A phenylalanine on a helix of SdhE, an FAD assembly factor from Pseudomonadota, lay between the CDR1 and CDR2 side chains of a designed nanobody. It belonged to a mostly helical site of aromatic and aliphatic residues mixed with charged ones. Every structure and binding effect described here came from computation, and none was measured.

The target sequence was: MTHDDRVKKLRFRAWRRGFRELDLLMGAFADQHLARLDDQGLDAFEALLGENDQDVYAWIIGQSEPPAPFRTEVFDLIRSFRFFARNALGEQGG

The starting nanobody, numbered sequentially rather than by an antibody scheme, was: QVQLVESGGGLVQPGRSLRLSCAASGYTLSDDWTAWYRQAPGKQRELVASINDYGNTYYADSVKGRFTISRDNGKNTVYLQMNSLKPEDTAVYYCNVPLPGYWGQGTQVTVSS

This is the structural model for those sequences.
């Protein structure tokens, strides 16, 4: 599987977790930034897609700490991205 | 070819301020995200602050309200203004461009009486 094919599949998965706030966040991040990640970064992103939606969201918003395996640079990027995109998300969903 | 050079670290007393600088060569910082990380002895490296290409910022809870990240595009330099420093802020501070993954060599900040 090429890097491009993997990115397309992960973008599709990110938008279809079934949790509105998390879909908007991780889907938008994937659309904008996923292609620039190396394979290790894609592995970290894919690992987050495999976790429970409520747990991942709680980690991102700071309600709880991610376990050590999920304390990655990609997770830091997603957490930063949430604040970068906060006005757009907040204006739409409060 | 890309270099990120941090400066401005040092030994300061609690409650004082420092400003860290990250000067880039071979890369235009305003095109992407830039971040400050820190690593204290025996601890995992942690994100401190980040700034994106539009100037939006993020701060870790431990520094929110005390630290400010900013960028001077004319000097191709990102800053971390660190106010109200505490002993817990003692660490090596690293400049980082997360995409595509450039790192500086770090600058030591020591906050001690």
């Amino acid at each position: 599987m090429t890097h491009d094919d993997r990115v397309k599949k992960l973008r599709f998965r990110a938008w279809r977790r079934g949790f509105r706030e998390l879909d908007l966040l991780m889907g938008a991040f994937a659309d904008q930034h996923l292609a620039r990640l190396d394979d290790q970064g894609l592995d970290a992103f894919e690992a987050l897609l495999g976790e429970n939606d409520q747990d991942v969201y709680a980690w991102i918003i700071g309600q709880s700490e991610p376990p050590a395996p999920f304390r990655t640079e990609v997770f830091d990027l997603i957490r930063s991205f949430r604040f970068f995109a906060r006005n757009a998300l907040g204006e739409q969903g409060g | 070819q890309v270099q990120l050079v941090e400066s401005g670290g040092g030994l300061v007393q609690p409650g004082r301020s420092l400003r860290l600088s990250c000067a880039a060569s071979g890369y235009t910082l305003s095109d992407d995200w830039t971040a400050w990380y820190r690593q204290a002895p025996g601890k995992q490296r942690e994100l401190v602050a980040s700034i994106n290409d539009y100037g939006n910022t993020y701060y870790a809870d431990s520094v929110k309200g005390r630290f400010t990240i900013s960028r001077d595009n004319g000097k191709n330099t990102v800053y971390l203004q660190m106010n109200s420093l505490k002993p817990e802020d003692t660490a090596v501070y690293y400049c980082n461009v997360p995409l595509p993954g450039y790192w500086g060599q770090g600058t030591q900040v020591t906050v001690s009486s």

Each candidate carried one mutation and was compared with the reference, the best design up to that point.

The first candidate carried L99I in CDR3, where leucine lay against the target's H33, R36 and L37 region and packed with H33, R36 and L77. Its predicted association was strongly disfavored relative to the reference. No reliable binding arrangement emerged. Isoleucine branches closer to the backbone than leucine, which may have spoiled the fit.

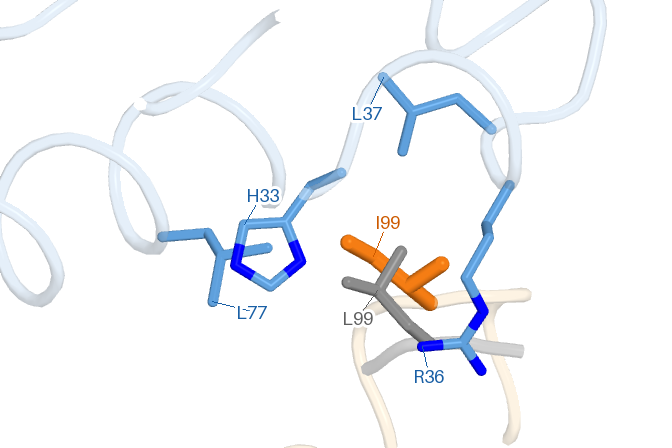
L99I is shown with target H33, R36, L37 and L77, with the old side chain gray, the new one orange and target residues blue. Here and below, any dashes link polar atoms that lie close in one sampled model; the text follows the consensus of the predictions, so the two can differ.

P98H replaced the neighboring proline, which rested on target L77. Predicted binding dropped steeply, and the complex could not be modelled with confidence. A polar imidazole was perhaps a poor partner for leucine.

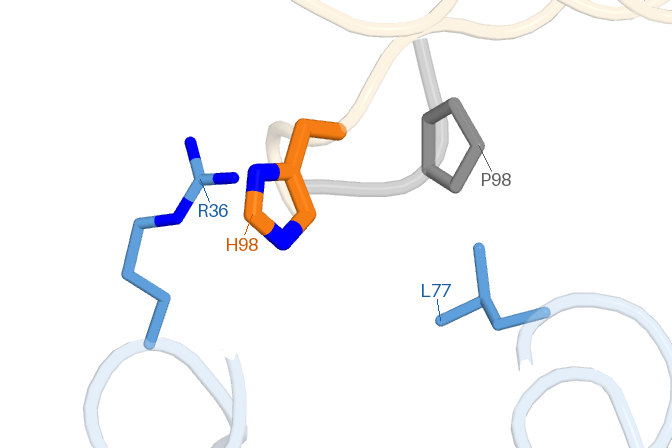
P98H is laid onto the earlier design's pose, with target R36 and L77.

S50I removed a CDR2 hydroxyl that hydrogen-bonded to target S80. The variant was predicted to bind much more tightly and became the reference. Isoleucine only grazed target D76, L77, S80 and F84. Elsewhere, binder Y27 gained a hydrogen bond to R36, binder Y37 packed against E73, and binder Y58 traded R79 for F84. Such light contact hardly explained the gain, although a nonpolar group may have helped the surrounding interface settle.

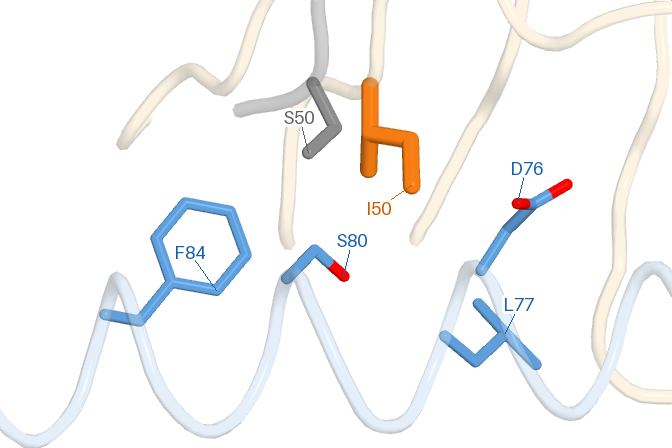
S50I is shown with target D76, L77, S80 and F84.

L99Y introduced a phenol where leucine now touched target H33, R36, L37 and L77 and made a backbone hydrogen bond to R36. It was predicted to be a far weaker binder. Tyrosine kept all of these interactions, so the contacts left the loss unexplained. One possibility was the cost of placing a hydroxyl among nonpolar side chains.

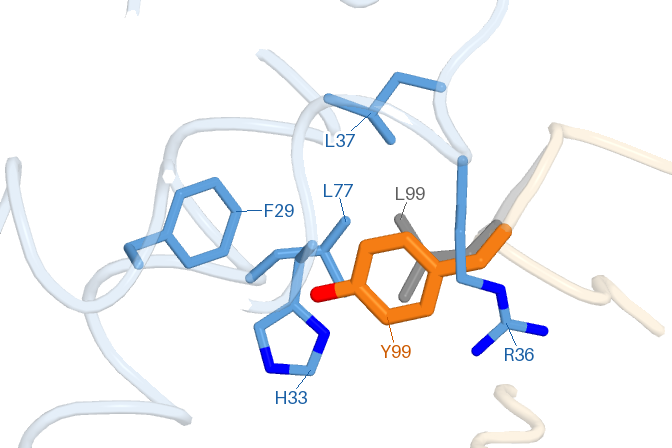
L99Y is shown with target F29, H33, R36, L37 and L77.

I50F enlarged the side chain that lightly touched target D76, L77, S80 and F84. With this mutation, modelled binding was greatly weakened. The candidate had no dependable placement on the target, suggesting that the space could not accept a rigid ring.

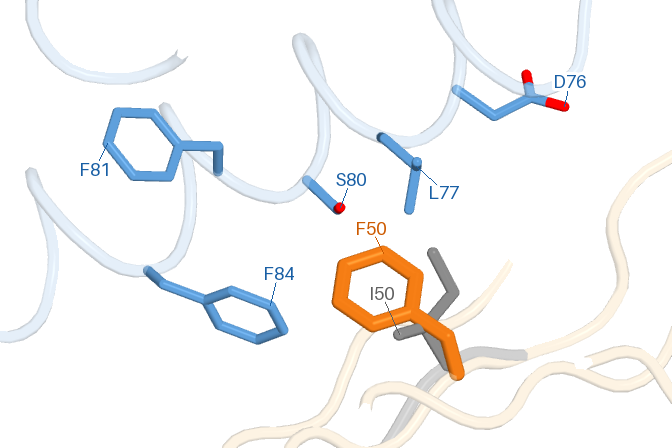
I50F is laid onto the earlier design's pose, with target D76, L77, S80, F81 and F84.

D32W replaced the CDR1 aspartate that formed a salt bridge with target R36. The predicted outcome was a large loss of affinity, and no trustworthy complex was obtained. The indole was plausibly too bulky for this spot beside the arginine.

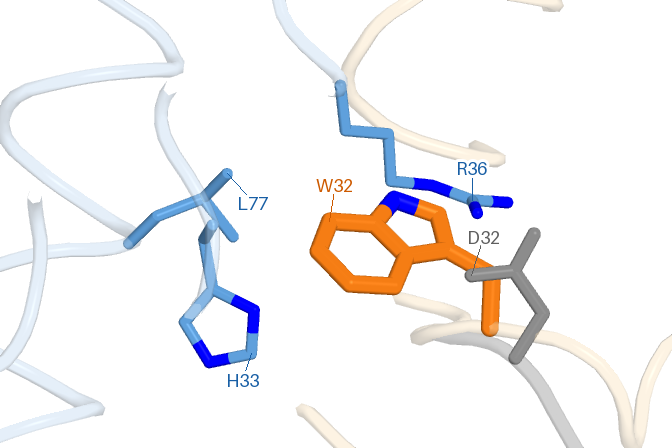
D32W is shown with target H33, R36 and L77.

N52L exchanged a CDR2 amide lying against target F84 for a hydrocarbon of similar size. Association was computed to be much less favorable, and the binding geometry became uncertain. Although leucine ordinarily suits an aromatic neighbor, the shape or polarity of asparagine may have mattered more.

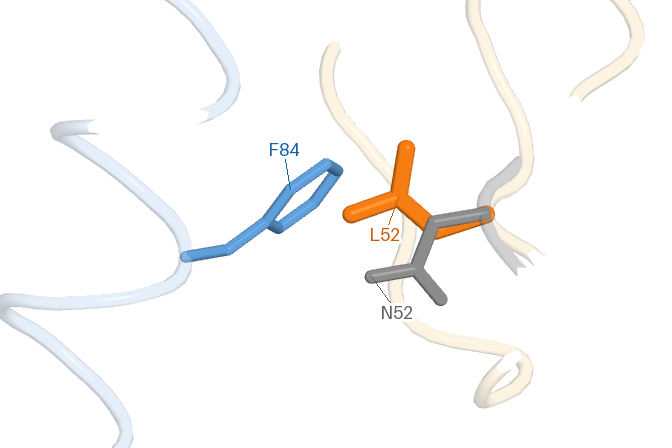
N52L is laid onto the earlier design's pose, with target F84.

D32S put a small, neutral side chain in place of the salt bridge to target R36. Predicted binding stayed about level, and the reference was retained. Serine scarcely reached R36, and the arginine also lost its hydrogen bonds to binder Y27 and the L99 backbone. Binder P100, meanwhile, gained a backbone-to-backbone hydrogen bond with target D38. Either this compensated, or the salt bridge had been worth little.

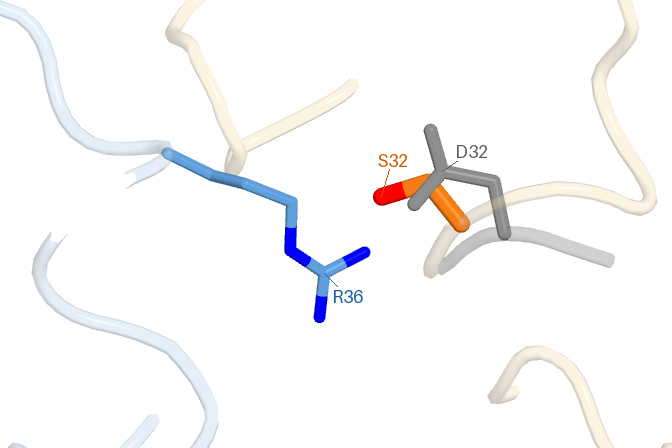
D32S is shown with target R36.

L99H substituted an imidazole for the leucine touching target H33, R36, L37 and L77. The variant was expected to bind far more weakly. Histidine hydrogen-bonded to H33 and still lay against H33, R36 and L37, but the L77 contact and the backbone bond to R36 were gone. As with tyrosine, polarity seemed costly here.

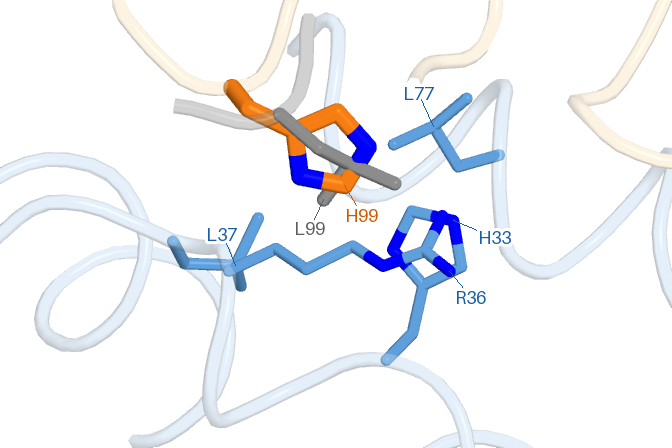
L99H is shown with target H33, R36, L37 and L77.

N56I changed the other CDR2 asparagine adjoining target F84. It was predicted to be about as effective a binder as the reference and was not kept. Isoleucine preserved the F84 contact, its greater hydrophobicity apparently adding little.

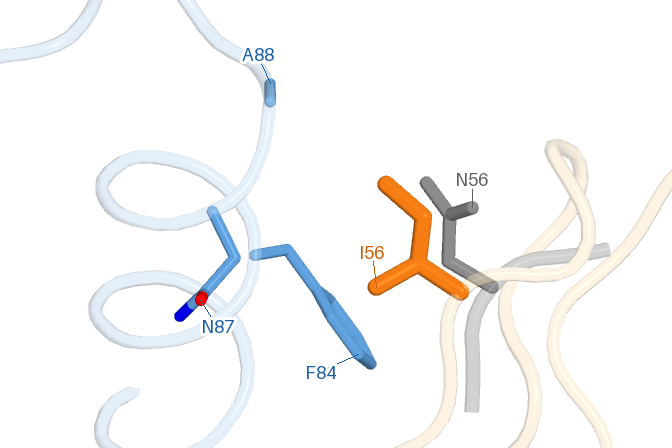
N56I is shown with target F84, N87 and A88.

L99F placed a phenyl ring where leucine met target H33, R36, L37 and L77. Modelled binding improved, and this candidate, which also carried S50I, became the reference. Phenylalanine kept those packing partners and reached target F29, though its backbone bond and the bond from binder Y27 to R36 disappeared. The ring probably filled a nonpolar recess more completely. Since tyrosine differs only by a hydroxyl, that group was the likely cause of its poor showing.

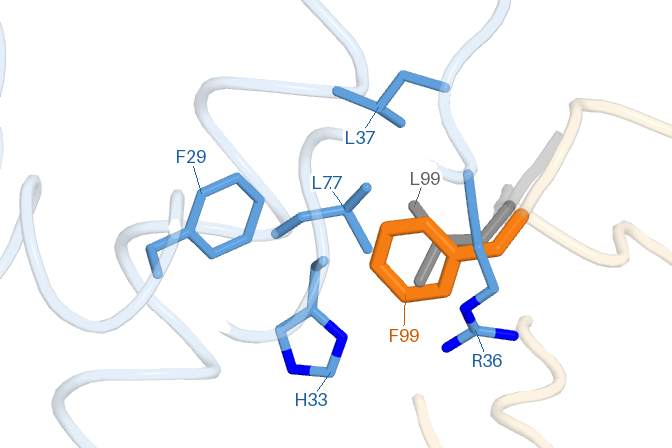
L99F is shown with target F29, H33, R36, L37 and L77.

W33N removed the CDR1 indole that spanned target H33, L77, F81 and F84. A large loss of affinity was predicted. Asparagine merely brushed L77. In the framework, binder Y37 gained packing against target D76 and binder Q44 a hydrogen bond to the backbone of target A68, but these apparently could not replace the broad aromatic surface.

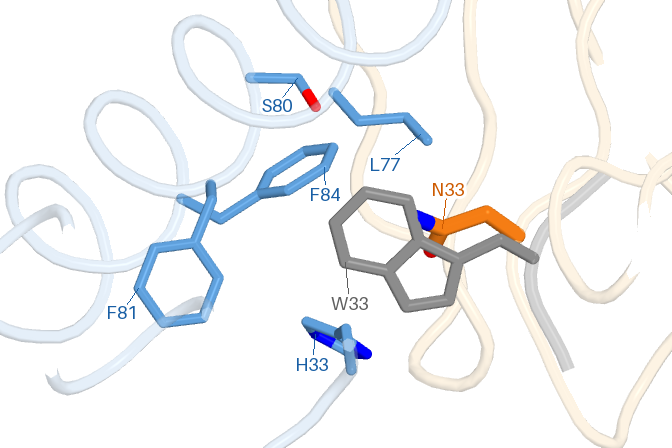
W33N is shown with target H33, L77, S80, F81 and F84.

N56T put a shorter, branched side chain in place of the asparagine beside target F84. Its predicted association was on par with that of the reference, which stood. Threonine still touched F84, and binder Y37 gained packing against target D76. Position 56 appeared indifferent to modest changes in shape and polarity.

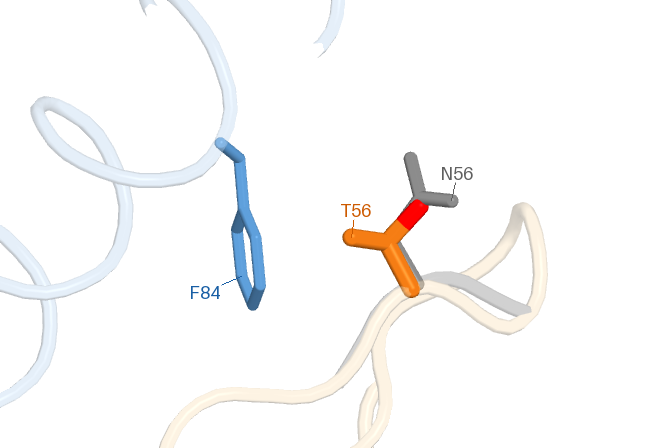
N56T is shown with target F84.

N52T made the same exchange at position 52, also against target F84. Predicted binding fell sharply, and no convincing arrangement was found. Threonine is polar too, so polarity alone seemed insufficient, and the amide's particular geometry may have been needed.

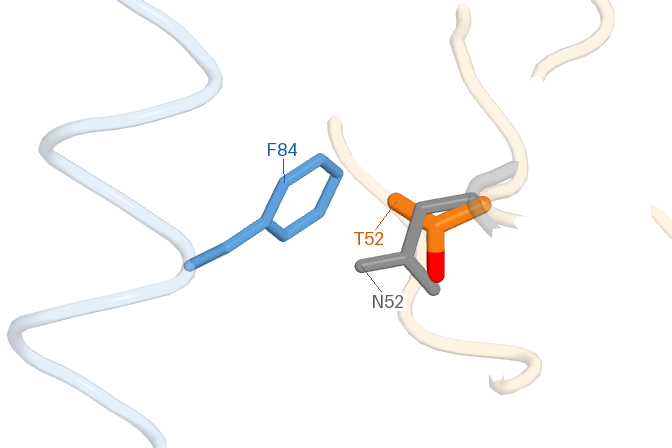
N52T is laid onto the earlier design's pose, with target F84.

Y58W enlarged the CDR2 ring that lay on target S80, F83 and F84. The variant was computed to bind much more weakly. Tryptophan kept both phenylalanine contacts but lost S80, perhaps because the wider ring could not sit as closely along the helix.

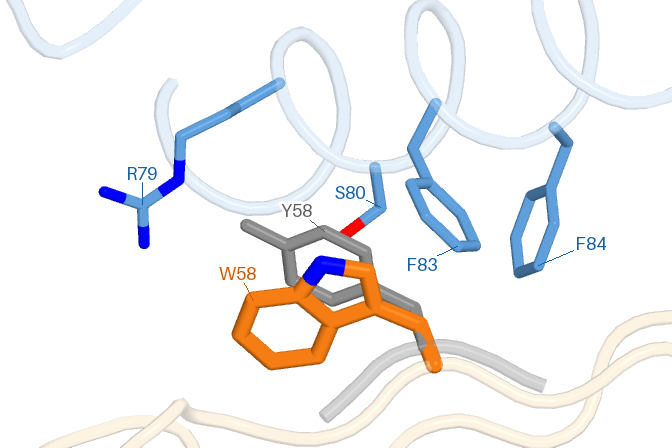
Y58W is shown with target R79, S80, F83 and F84.

W33I offered an aliphatic replacement for the indole touching target H33, L77, F81 and F84. It was predicted to be a much weaker binder. Only the L77 contact survived. Together with W33N, this suggested that hydrophobicity was not enough without the reach of a large, flat side chain.

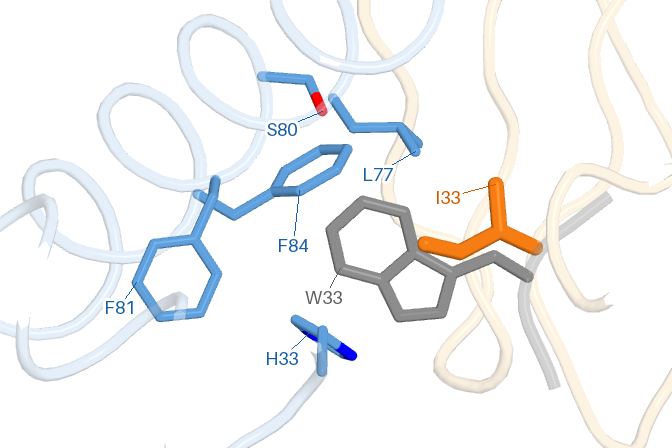
W33I is shown with target H33, L77, S80, F81 and F84.

P98F introduced a phenyl ring in place of the proline on target L77. Modelled binding was essentially unchanged, and the mutation was not carried forward. Phenylalanine touched both L77 and target E73, binder Y37 packed against D76, and the binder's D31 backbone hydrogen-bonded to R36, while the D32 salt bridge was lost. These changes may have cancelled out. Size alone thus seemed unlikely to explain the earlier histidine result, although the reference had since changed.

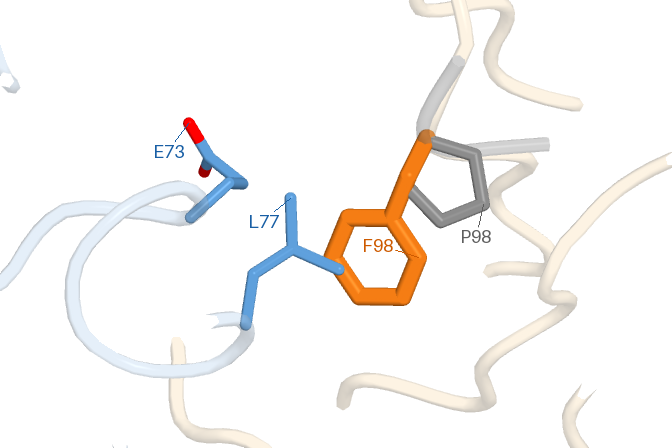
P98F is shown with target E73 and L77.

D32N converted the carboxylate paired with target R36 into an amide. The predicted outcome was a gain of affinity, and the candidate became the reference, retaining S50I and L99F. A hydrogen bond to R36 replaced the salt bridge. Asparagine may have kept a polar link, which serine had not made, at a lower desolvation cost than aspartate.

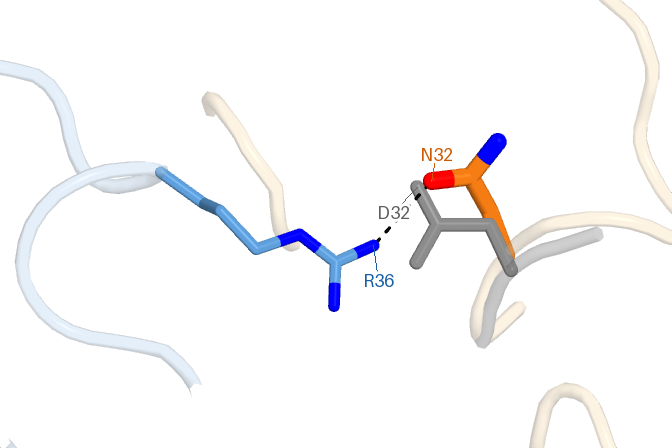
D32N is shown with target R36.

N52I placed a branched hydrocarbon where asparagine touched target F84. Its predicted association was disfavored relative to the reference, though less severely than with the earlier mutations at this position. Isoleucine still touched F84, so the contacts offered no explanation. Asparagine may have supported the conformation of CDR2 in a way that none of its replacements could.

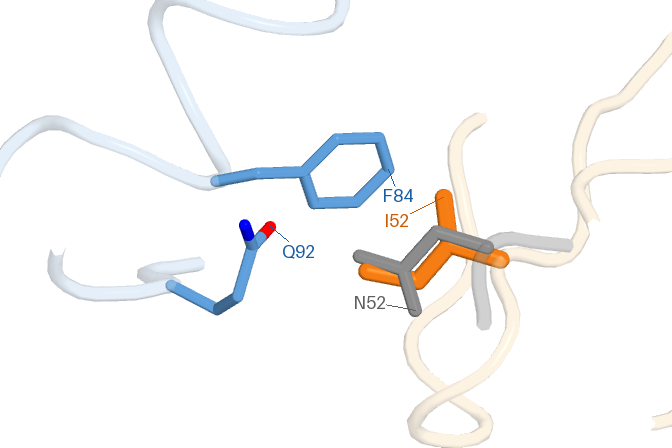
N52I is shown with target F84 and Q92.

The best design overall was D32N/S50I/L99F, predicted to bind far better than the starting nanobody and with a confidently modelled interface.

Its sequence was: QVQLVESGGGLVQPGRSLRLSCAASGYTLSDNWTAWYRQAPGKQRELVAIINDYGNTYYADSVKGRFTISRDNGKNTVYLQMNSLKPEDTAVYYCNVPFPGYWGQGTQVTVSS

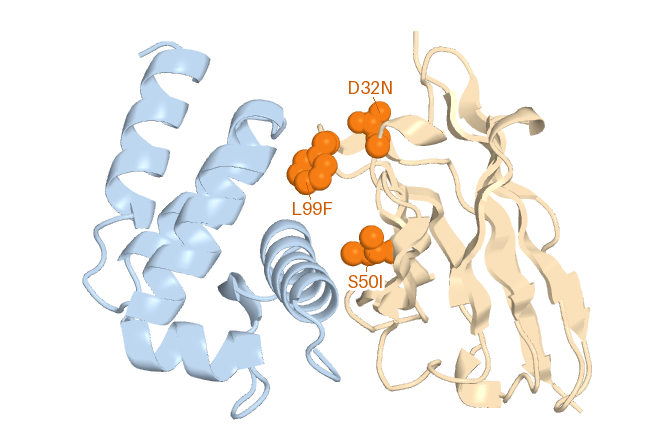
The whole final complex is shown with the target pale blue, the binder pale orange and the side chains that differ from the start as orange spheres.

For this target, the predictions favored a nonpolar, largely aromatic core. Binder W33 covered target H33, L77, F81 and F84, and binder F99 extended across F29, H33, R36, L37 and L77. In CDR2, the preferred side chains were isoleucine at 50 and asparagine at 52, both beside target F84, and tyrosine at 58 along target S80, F83 and F84. Opposite target R36, a neutral amide at 32 was favored over a negative charge. Position 56 accepted asparagine, threonine or isoleucine, and position 98 proline or phenylalanine. Binder framework residues Y37, Q44, L47 and W103 completed the interface around target R71, E73 and D76, but were never varied.

The predictions argued against smaller side chains at 33, polar rings or isoleucine at 99, histidine at 98, phenylalanine at 50, tryptophan at 32 or 58, and every replacement tried at 52. Added bulk was favored only where it appeared to fit, and a new hydrogen bond did not seem to repay the loss of nonpolar packing at 99.